# Editing a nanobody against an ABM domain-containing protein

Target, an ABM domain-containing protein from Acidimicrobiales: MDVSTIAIATFRCSPEGRSALTDFLSGEEGLSVTRAYEGAIRIETLLSNDSDDVILYEEWESVEHHQAYLGWRVETGLADFMSSNGIEFEISYHELSSI

Starting nanobody: QVQLQESGGGLVAAGGSLRLSCAASGNTYGIFYMGWYRQAPGKERELVASISFGGSTDYADSVKGRFTISRDNAKNTVYLAMASLKPEDTAVYYCAANSGWRTPDRLRNPDGWDYWGQGTQVTVSS

Structure prediction before any mutation:
Amino acid sequence: MDVSTIAIATFRCSPEGRSALTDFLSGEEGLSVTRAYEGAIRIETLLSNDSDDVILYEEWESVEHHQAYLGWRVETGLADFMSSNGIEFEISYHELSSI
Amino acid sequence: QVQLQESGGGLVAAGGSLRLSCAASGNTYGIFYMGWYRQAPGKERELVASISFGGSTDYADSVKGRFTISRDNAKNTVYLAMASLKPEDTAVYYCAANSGWRTPDRLRNPDGWDYWGQGTQVTVSS
Repeated sequence: MDVSTIAIATFRCSPEGRSALTDFLSGEEGLSVTRAYEGAIRIETLLSNDSDDVILYEEWESVEHHQAYLGWRVETGLADFMSSNGIEFEISYHELSSI
Repeated sequence: QVQLQESGGGLVAAGGSLRLSCAASGNTYGIFYMGWYRQAPGKERELVASISFGGSTDYADSVKGRFTISRDNAKNTVYLAMASLKPEDTAVYYCAANSGWRTPDRLRNPDGWDYWGQGTQVTVSS
């Protein structure tokens, strides 16, 4: 049985960018699409208290599943959305521990 | 931790060609952009070319049509094929990488990159 992977996506936003991002993520083209994508297991959204960051905790069947999803998003509008709103993000991958 | 190692630099006559390579090692999952910068003596470091995980490229105007960036995602390696080299191309060439999306303007700024190689010298003789 393969161990799933956790992707941590940290979106760095201005206050206006955070509002735009959270609107997108909650909309019909947002996380409902993500949760239905091949390999997605569980997605949680964290709103930072100490900055305007938005953090996604994402459980996927594999790194490769998440990378395919992210590539699709970037090519189908996310790049333009991010540029228009001054948003940048970083991804790191982790193994979920049973601790 | 990602380590970047450049190779392929050297001395070449004007009009010649050279191919740089940069291999990423360590925790290479999540590397999204890779790119090449150069720094000539007395000048600021400047972006030469960048390439995304999906293959989207950008080039400095001064190298368009002469340089080609490519990457092999399976090997975590980025290449810069340099043709029609000019003395003005003489510089230390640096490999760079990051682990996320950056705006185009940020990719032209060195502070938009998370990891850097140590650089490889390219010298173009007249």

The target site combines a helical face, from Gln67 to Ser83, with a strand from Glu88 to His94. Initially, the nanobody's CDR1 rests against target Val63, Leu70, Val74 and Tyr93, while CDR3 forms backbone hydrogen bonds with Phe89 and Ile91 and a salt bridge with Glu88.

All structures and binding changes here are computed, not measured. Numbering runs sequentially along each chain, without an antibody scheme. Each trial edits the baseline, the best nanobody so far.

## Ser99Ile/Pro104Gly

What happens when CDR3 gains a branched side chain and loses a proline?

Prediction: The design ranks lower and cannot be placed reliably. Ser99 had a backbone hydrogen bond with target Ile91, and Pro104 grazed target Ser83. Added bulk or a looser loop could be responsible.

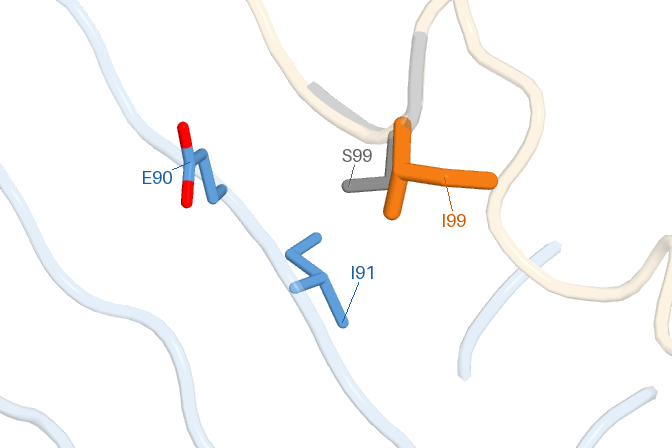
Ser99Ile near target Glu90 and Ile91, with the old side chain gray, the new one orange and target residues blue. The close-ups each come from a single predicted structure, whose polar contacts are dashed; the text goes by what most predictions agree on, which may be fewer bonds.

## Gly30Val/Phe53Trp

How do larger residues in CDR1 and CDR2 fare?

Prediction: The modelled interface improves, and this becomes the baseline. Both old residues only brushed the target. Val30 now lies against target Leu70, Ile91 and Tyr93, with a backbone hydrogen bond to Ile91, while Trp53 covers Gln67, Leu70, Gly71 and Val74. The nanobody shifts, adding a backbone bond from its Thr28 to target Tyr93. Better coverage of nonpolar surface probably helps, though neither edit is isolated.

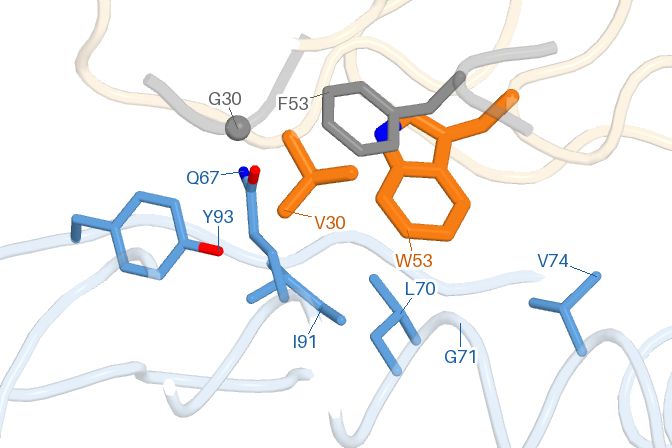
Gly30Val/Phe53Trp beside target Leu70, Val74, Ile91 and Tyr93.

## Tyr29Leu

Can leucine replace this CDR1 aromatic?

Prediction: The edit is expected to hurt. Tyr29 lay across target Glu90 and Ser92, whereas leucine reaches only Ser92, suggesting that the ring's reach matters.

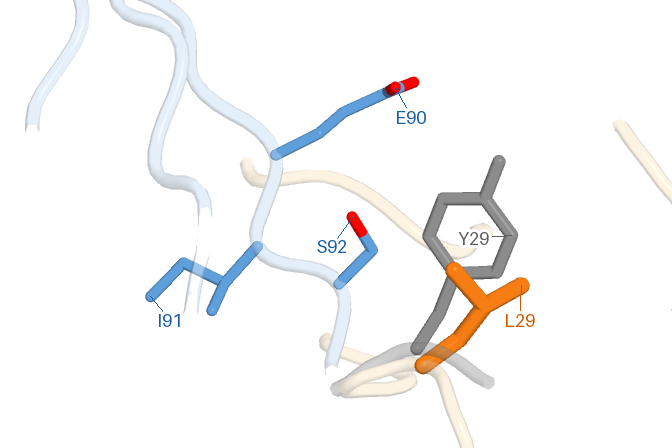
Tyr29Leu beside target Glu90, Ile91 and Ser92.

## Phe32Met

What does a flexible chain do in place of this CDR1 ring?

Prediction: Predicted binding is weaker. Phe32 touched target Leu70, Phe89 and Ile91, but methionine keeps only Phe89. It probably fills this hydrophobic patch less completely.

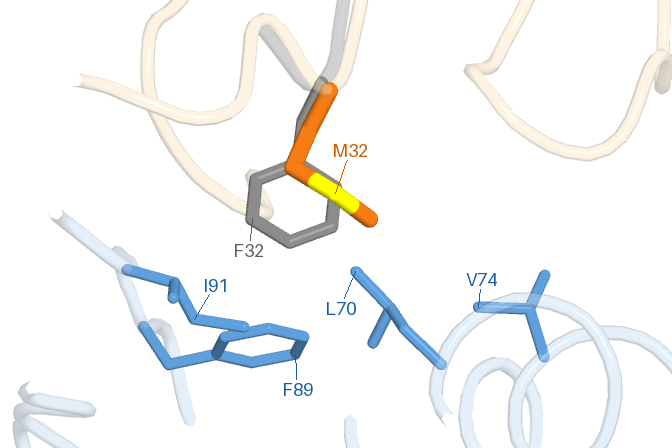
Phe32Met among target Leu70, Val74, Phe89 and Ile91.

## Thr28Ile/Gly100Thr

What follows from branched residues at these CDR1 and CDR3 positions?

Prediction: The design ranks far higher and becomes the baseline. Ile28 retains the backbone bond to target Tyr93 and adds contact with Ser92. Thr100, like glycine, only skims the strand. Nearby, nanobody Trp101 gains target Met82 and Ser83, and Arg102 settles against Glu88, although Phe32 loses Leu70. CDR3 may be better seated, but the credit cannot be divided.

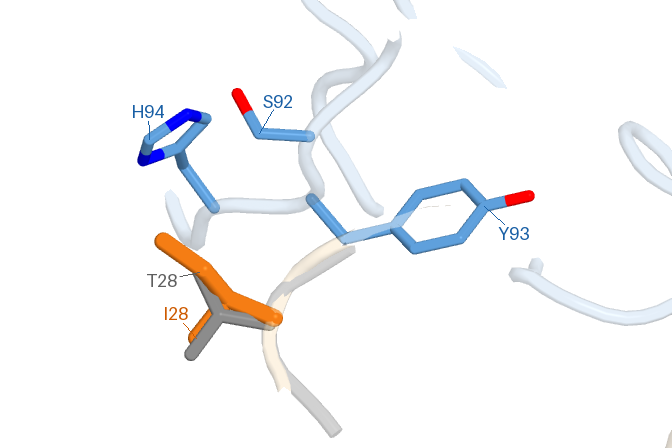
Thr28Ile beside target Ser92, Tyr93 and His94.

## Ser99Leu

How does a hydrophobic residue fare at this CDR3 position?

Prediction: The modelled interface deteriorates. Ser99 now hydrogen-bonds to target Glu90, while leucine makes only glancing contact with Phe89 and Glu90. Nanobody Thr100 picks up a bond to Glu90, but Ile28 and Tyr29 lose strand contacts. A small hydroxyl seems better suited beside this carboxylate.

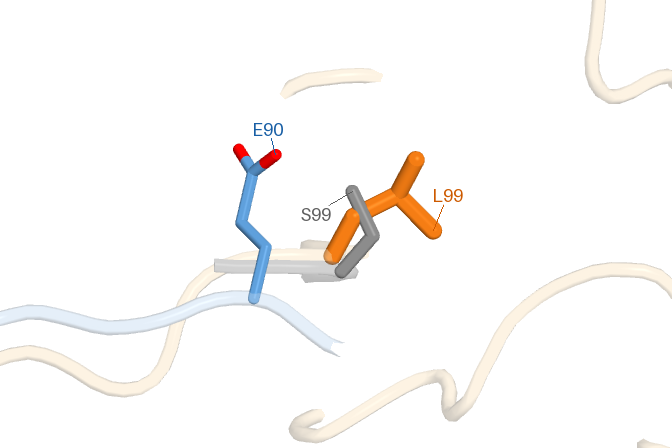
Ser99Leu beside target Glu90.

## Val30Tyr

What happens with an aromatic ring at CDR1 position 30?

Prediction: The design is far less likely to bind, by the model, and has no dependable placement. Val30 nestled among target Leu70, Ile91 and Tyr93. Tyrosine is probably too large to fit while preserving the backbone bond to Ile91.

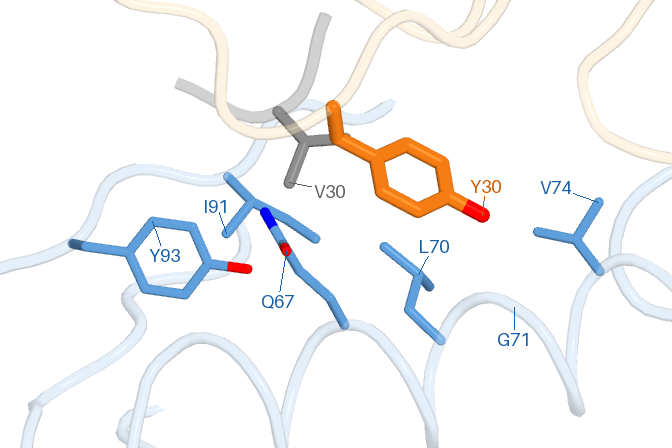
Val30Tyr near target Leu70, Ile91 and Tyr93.

## Tyr29Ile/Trp53Arg

What comes of exchanging aromatics in CDR1 and CDR2?

Prediction: Predicted binding is much weaker, with no trustworthy arrangement. Tyr29 had covered target Glu90 and Ser92, and Trp53 the helix from Gln67 to Val74. Arginine may suit that largely nonpolar surface poorly, but either edit could be responsible.

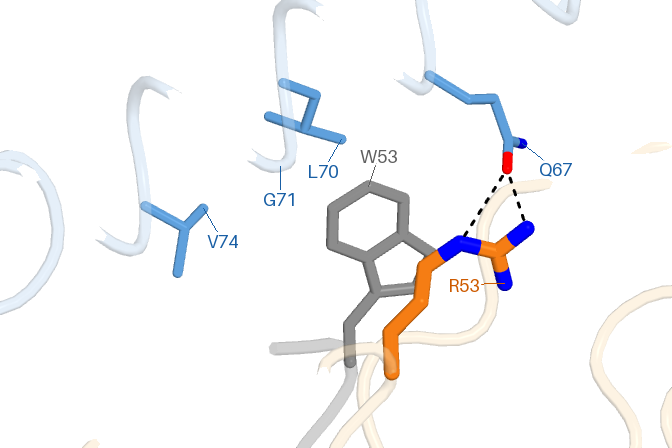
Trp53Arg near target Gln67, Leu70, Gly71 and Val74.

## Phe32Tyr/Thr103Met

How does a hydroxyl in CDR1 combine with a longer CDR3 side chain?

Prediction: The design ranks far lower. Tyr32 keeps target Phe89 but loses Ile91, and Met103 touches target Gly86 where threonine touched Ser83. This pair alone cannot show which change matters.

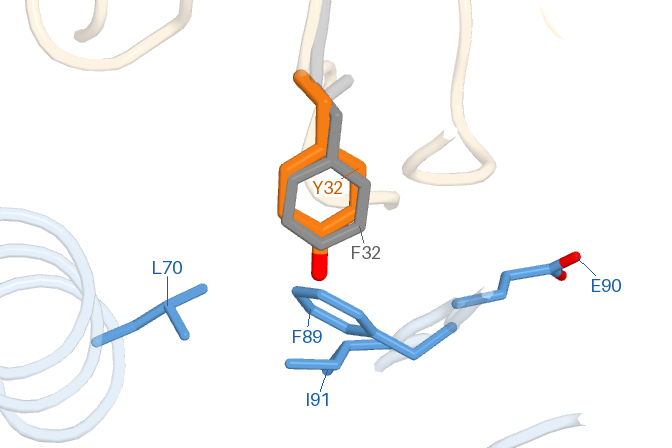
Phe32Tyr beside target Leu70, Phe89 and Ile91.

## Phe32Tyr

What does the tyrosine do alone?

Prediction: It is expected to hurt greatly, even without Met103. The ring keeps target Phe89 and gains Val74, but again loses Ile91. Its hydroxyl may be poorly accommodated in these hydrophobic surroundings.

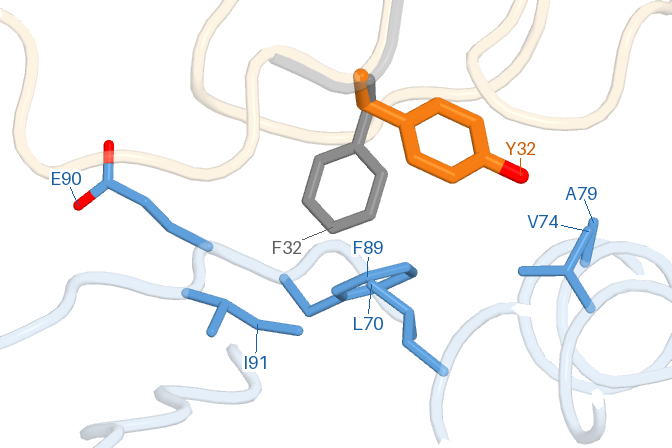
Phe32Tyr among target Leu70, Val74, Phe89 and Ile91.

## Thr100Ile/Arg102His

How do these CDR3 edits fare beside the strand's glutamates?

Prediction: Predicted binding is weaker. Ile100 contacts target Glu90 more closely than threonine did, while His102 has a hydrogen bond to target Glu88 in place of arginine's salt bridge. Losing the charge pairing is a plausible cause, though not an isolated one.

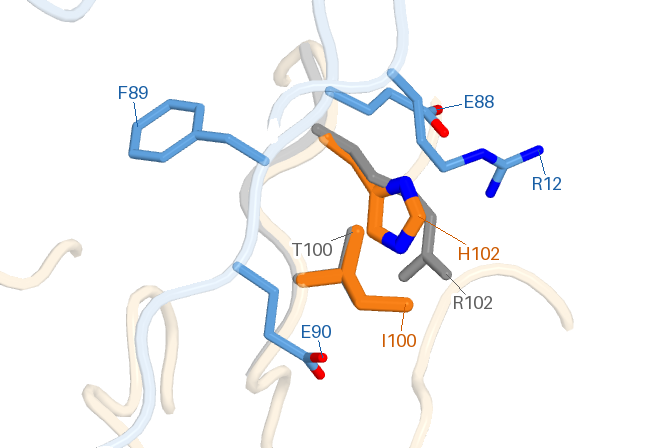
Thr100Ile/Arg102His near target Arg12, Glu88, Phe89 and Glu90.

## Trp101Phe

What does a smaller aromatic do here in CDR3?

Prediction: The modelled interface deteriorates. Phenylalanine keeps target Ala79, Met82 and Phe89, including the backbone bond to Phe89, but loses Ser83. Nanobody Ile28, Arg102 and Thr103 also lose contacts, so the larger ring may help seat the whole interface.

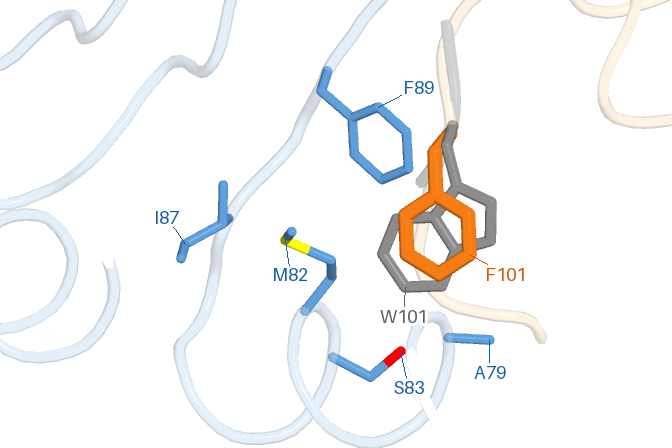
Trp101Phe beside target Ala79, Met82, Ser83 and Phe89.

## Phe32Val/Thr100Asp

What follows from a smaller CDR1 residue and an acid in CDR3?

Prediction: The design ranks far lower, and its placement is uncertain. Phe32 had contacted target Phe89 and Ile91, while Thr100 sat near Glu88 and Glu90. Valine could leave a gap and aspartate could repel the glutamates, but their effects are not separated.

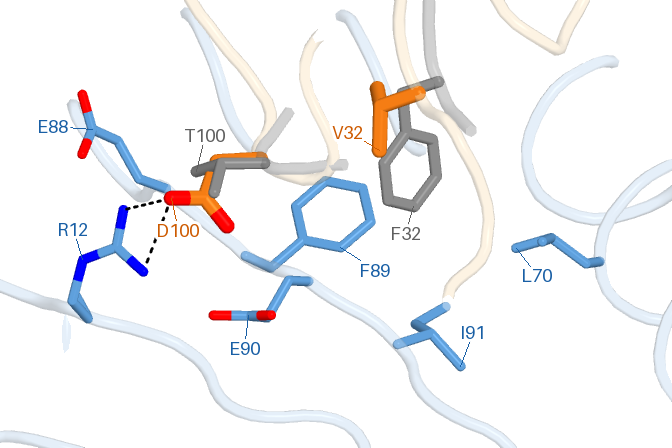
Phe32Val/Thr100Asp near target Glu88, Phe89, Glu90 and Ile91.

## Phe32Trp

How does a double ring fare at CDR1 position 32?

Prediction: Predicted binding is stronger, and Trp32 joins the baseline. It holds target Phe89 and Ile91 and regains Leu70, while nanobody Ser99 draws against Glu90. The broad indole appears to span helix and strand without presenting tyrosine's hydroxyl.

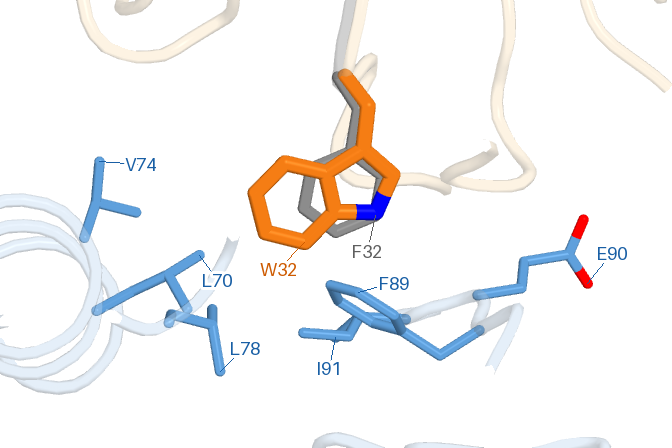
Phe32Trp among target Leu70, Val74, Phe89 and Ile91.

## Ser99Met

What does an unbranched hydrophobic chain do at CDR3 position 99?

Prediction: The edit is expected to hurt. Serine's hydrogen bond and close contact with target Glu90 give way to light contact with Phe89 and Glu90, although nanobody Trp32 gains Val74. As with leucine, losing the hydroxyl is a likely cost.

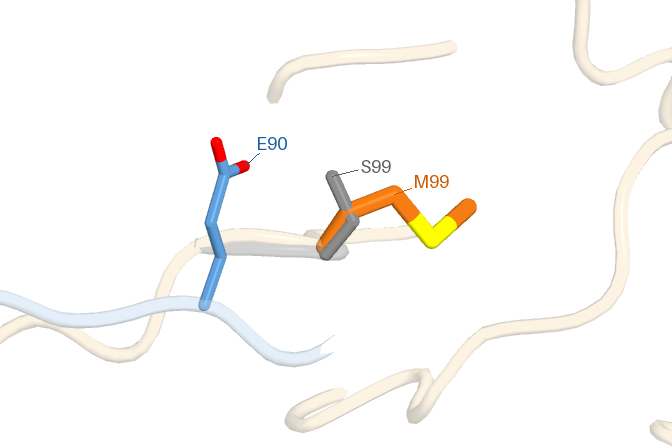
Ser99Met beside target Glu90.

## Val30Ile

What difference does one extra carbon make in CDR1?

Prediction: The design ranks about the same, so Val30 stays. Isoleucine preserves the contacts with target Leu70, Ile91 and Tyr93 and the backbone bond. It also reaches Gln67, without evident benefit.

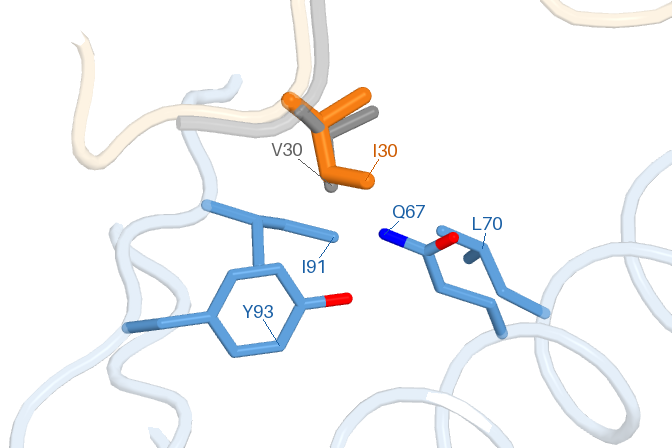
Val30Ile among target Gln67, Leu70, Ile91 and Tyr93.

## Gly54Leu

What happens when this CDR2 glycine acquires a side chain?

Prediction: The design is more likely to bind, by the model, and becomes the baseline. Glycine only grazed target Val74. Leucine rests against it, as nanobody Trp32 now does too, probably burying more of the helix's hydrophobic surface.

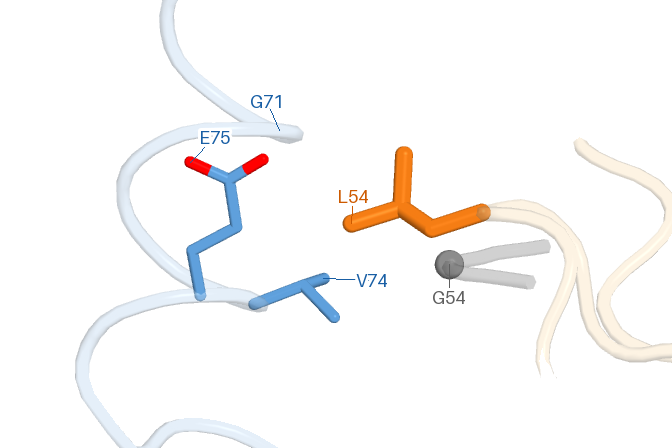
Gly54Leu beside target Gly71, Val74 and Glu75.

## What the target wants from a binder

The best design carries Thr28Ile/Gly30Val/Phe32Trp/Phe53Trp/Gly54Leu/Gly100Thr. It ranks far higher than the start, with a confidently modelled interface.

Final nanobody: QVQLQESGGGLVAAGGSLRLSCAASGNIYVIWYMGWYRQAPGKERELVASISWLGSTDYADSVKGRFTISRDNAKNTVYLAMASLKPEDTAVYYCAANSTWRTPDRLRNPDGWDYWGQGTQVTVSS

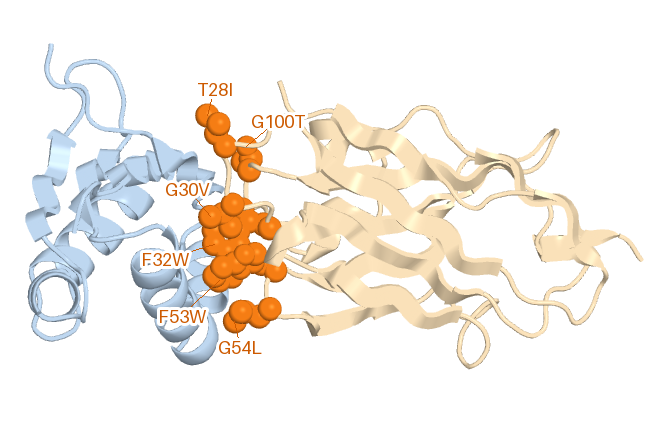
The final complex, with the target pale blue, the nanobody pale orange and side chains that differ from the start shown as orange spheres.

The predictions favor hydrophobic coverage of target Leu70, Val74, Phe89 and Ile91, using compact valine or isoleucine at nanobody position 30, tryptophans at 32 and 53, and leucine at 54. Nanobody Trp101 covers the neighboring patch around target Ala79, Met82 and Ser83.

Along the target strand, they favor backbone hydrogen bonds from nanobody Ile28, Val30 and Trp101, with Tyr29 lying across Glu90 and Ser92. The glutamates suit polar partners: nanobody Ser99 and Thr100 hydrogen-bond to Glu90, while Arg102 and Arg106 form salt bridges with Glu88.

The predictions disfavor tyrosine at nanobody position 30, tyrosine or methionine at 32, leucine at 29, a smaller ring at 101 and bulky hydrophobic residues at 99. Arginine at 53, aspartate at 100 and histidine at 102 also look unfavorable, though each appears only alongside another edit.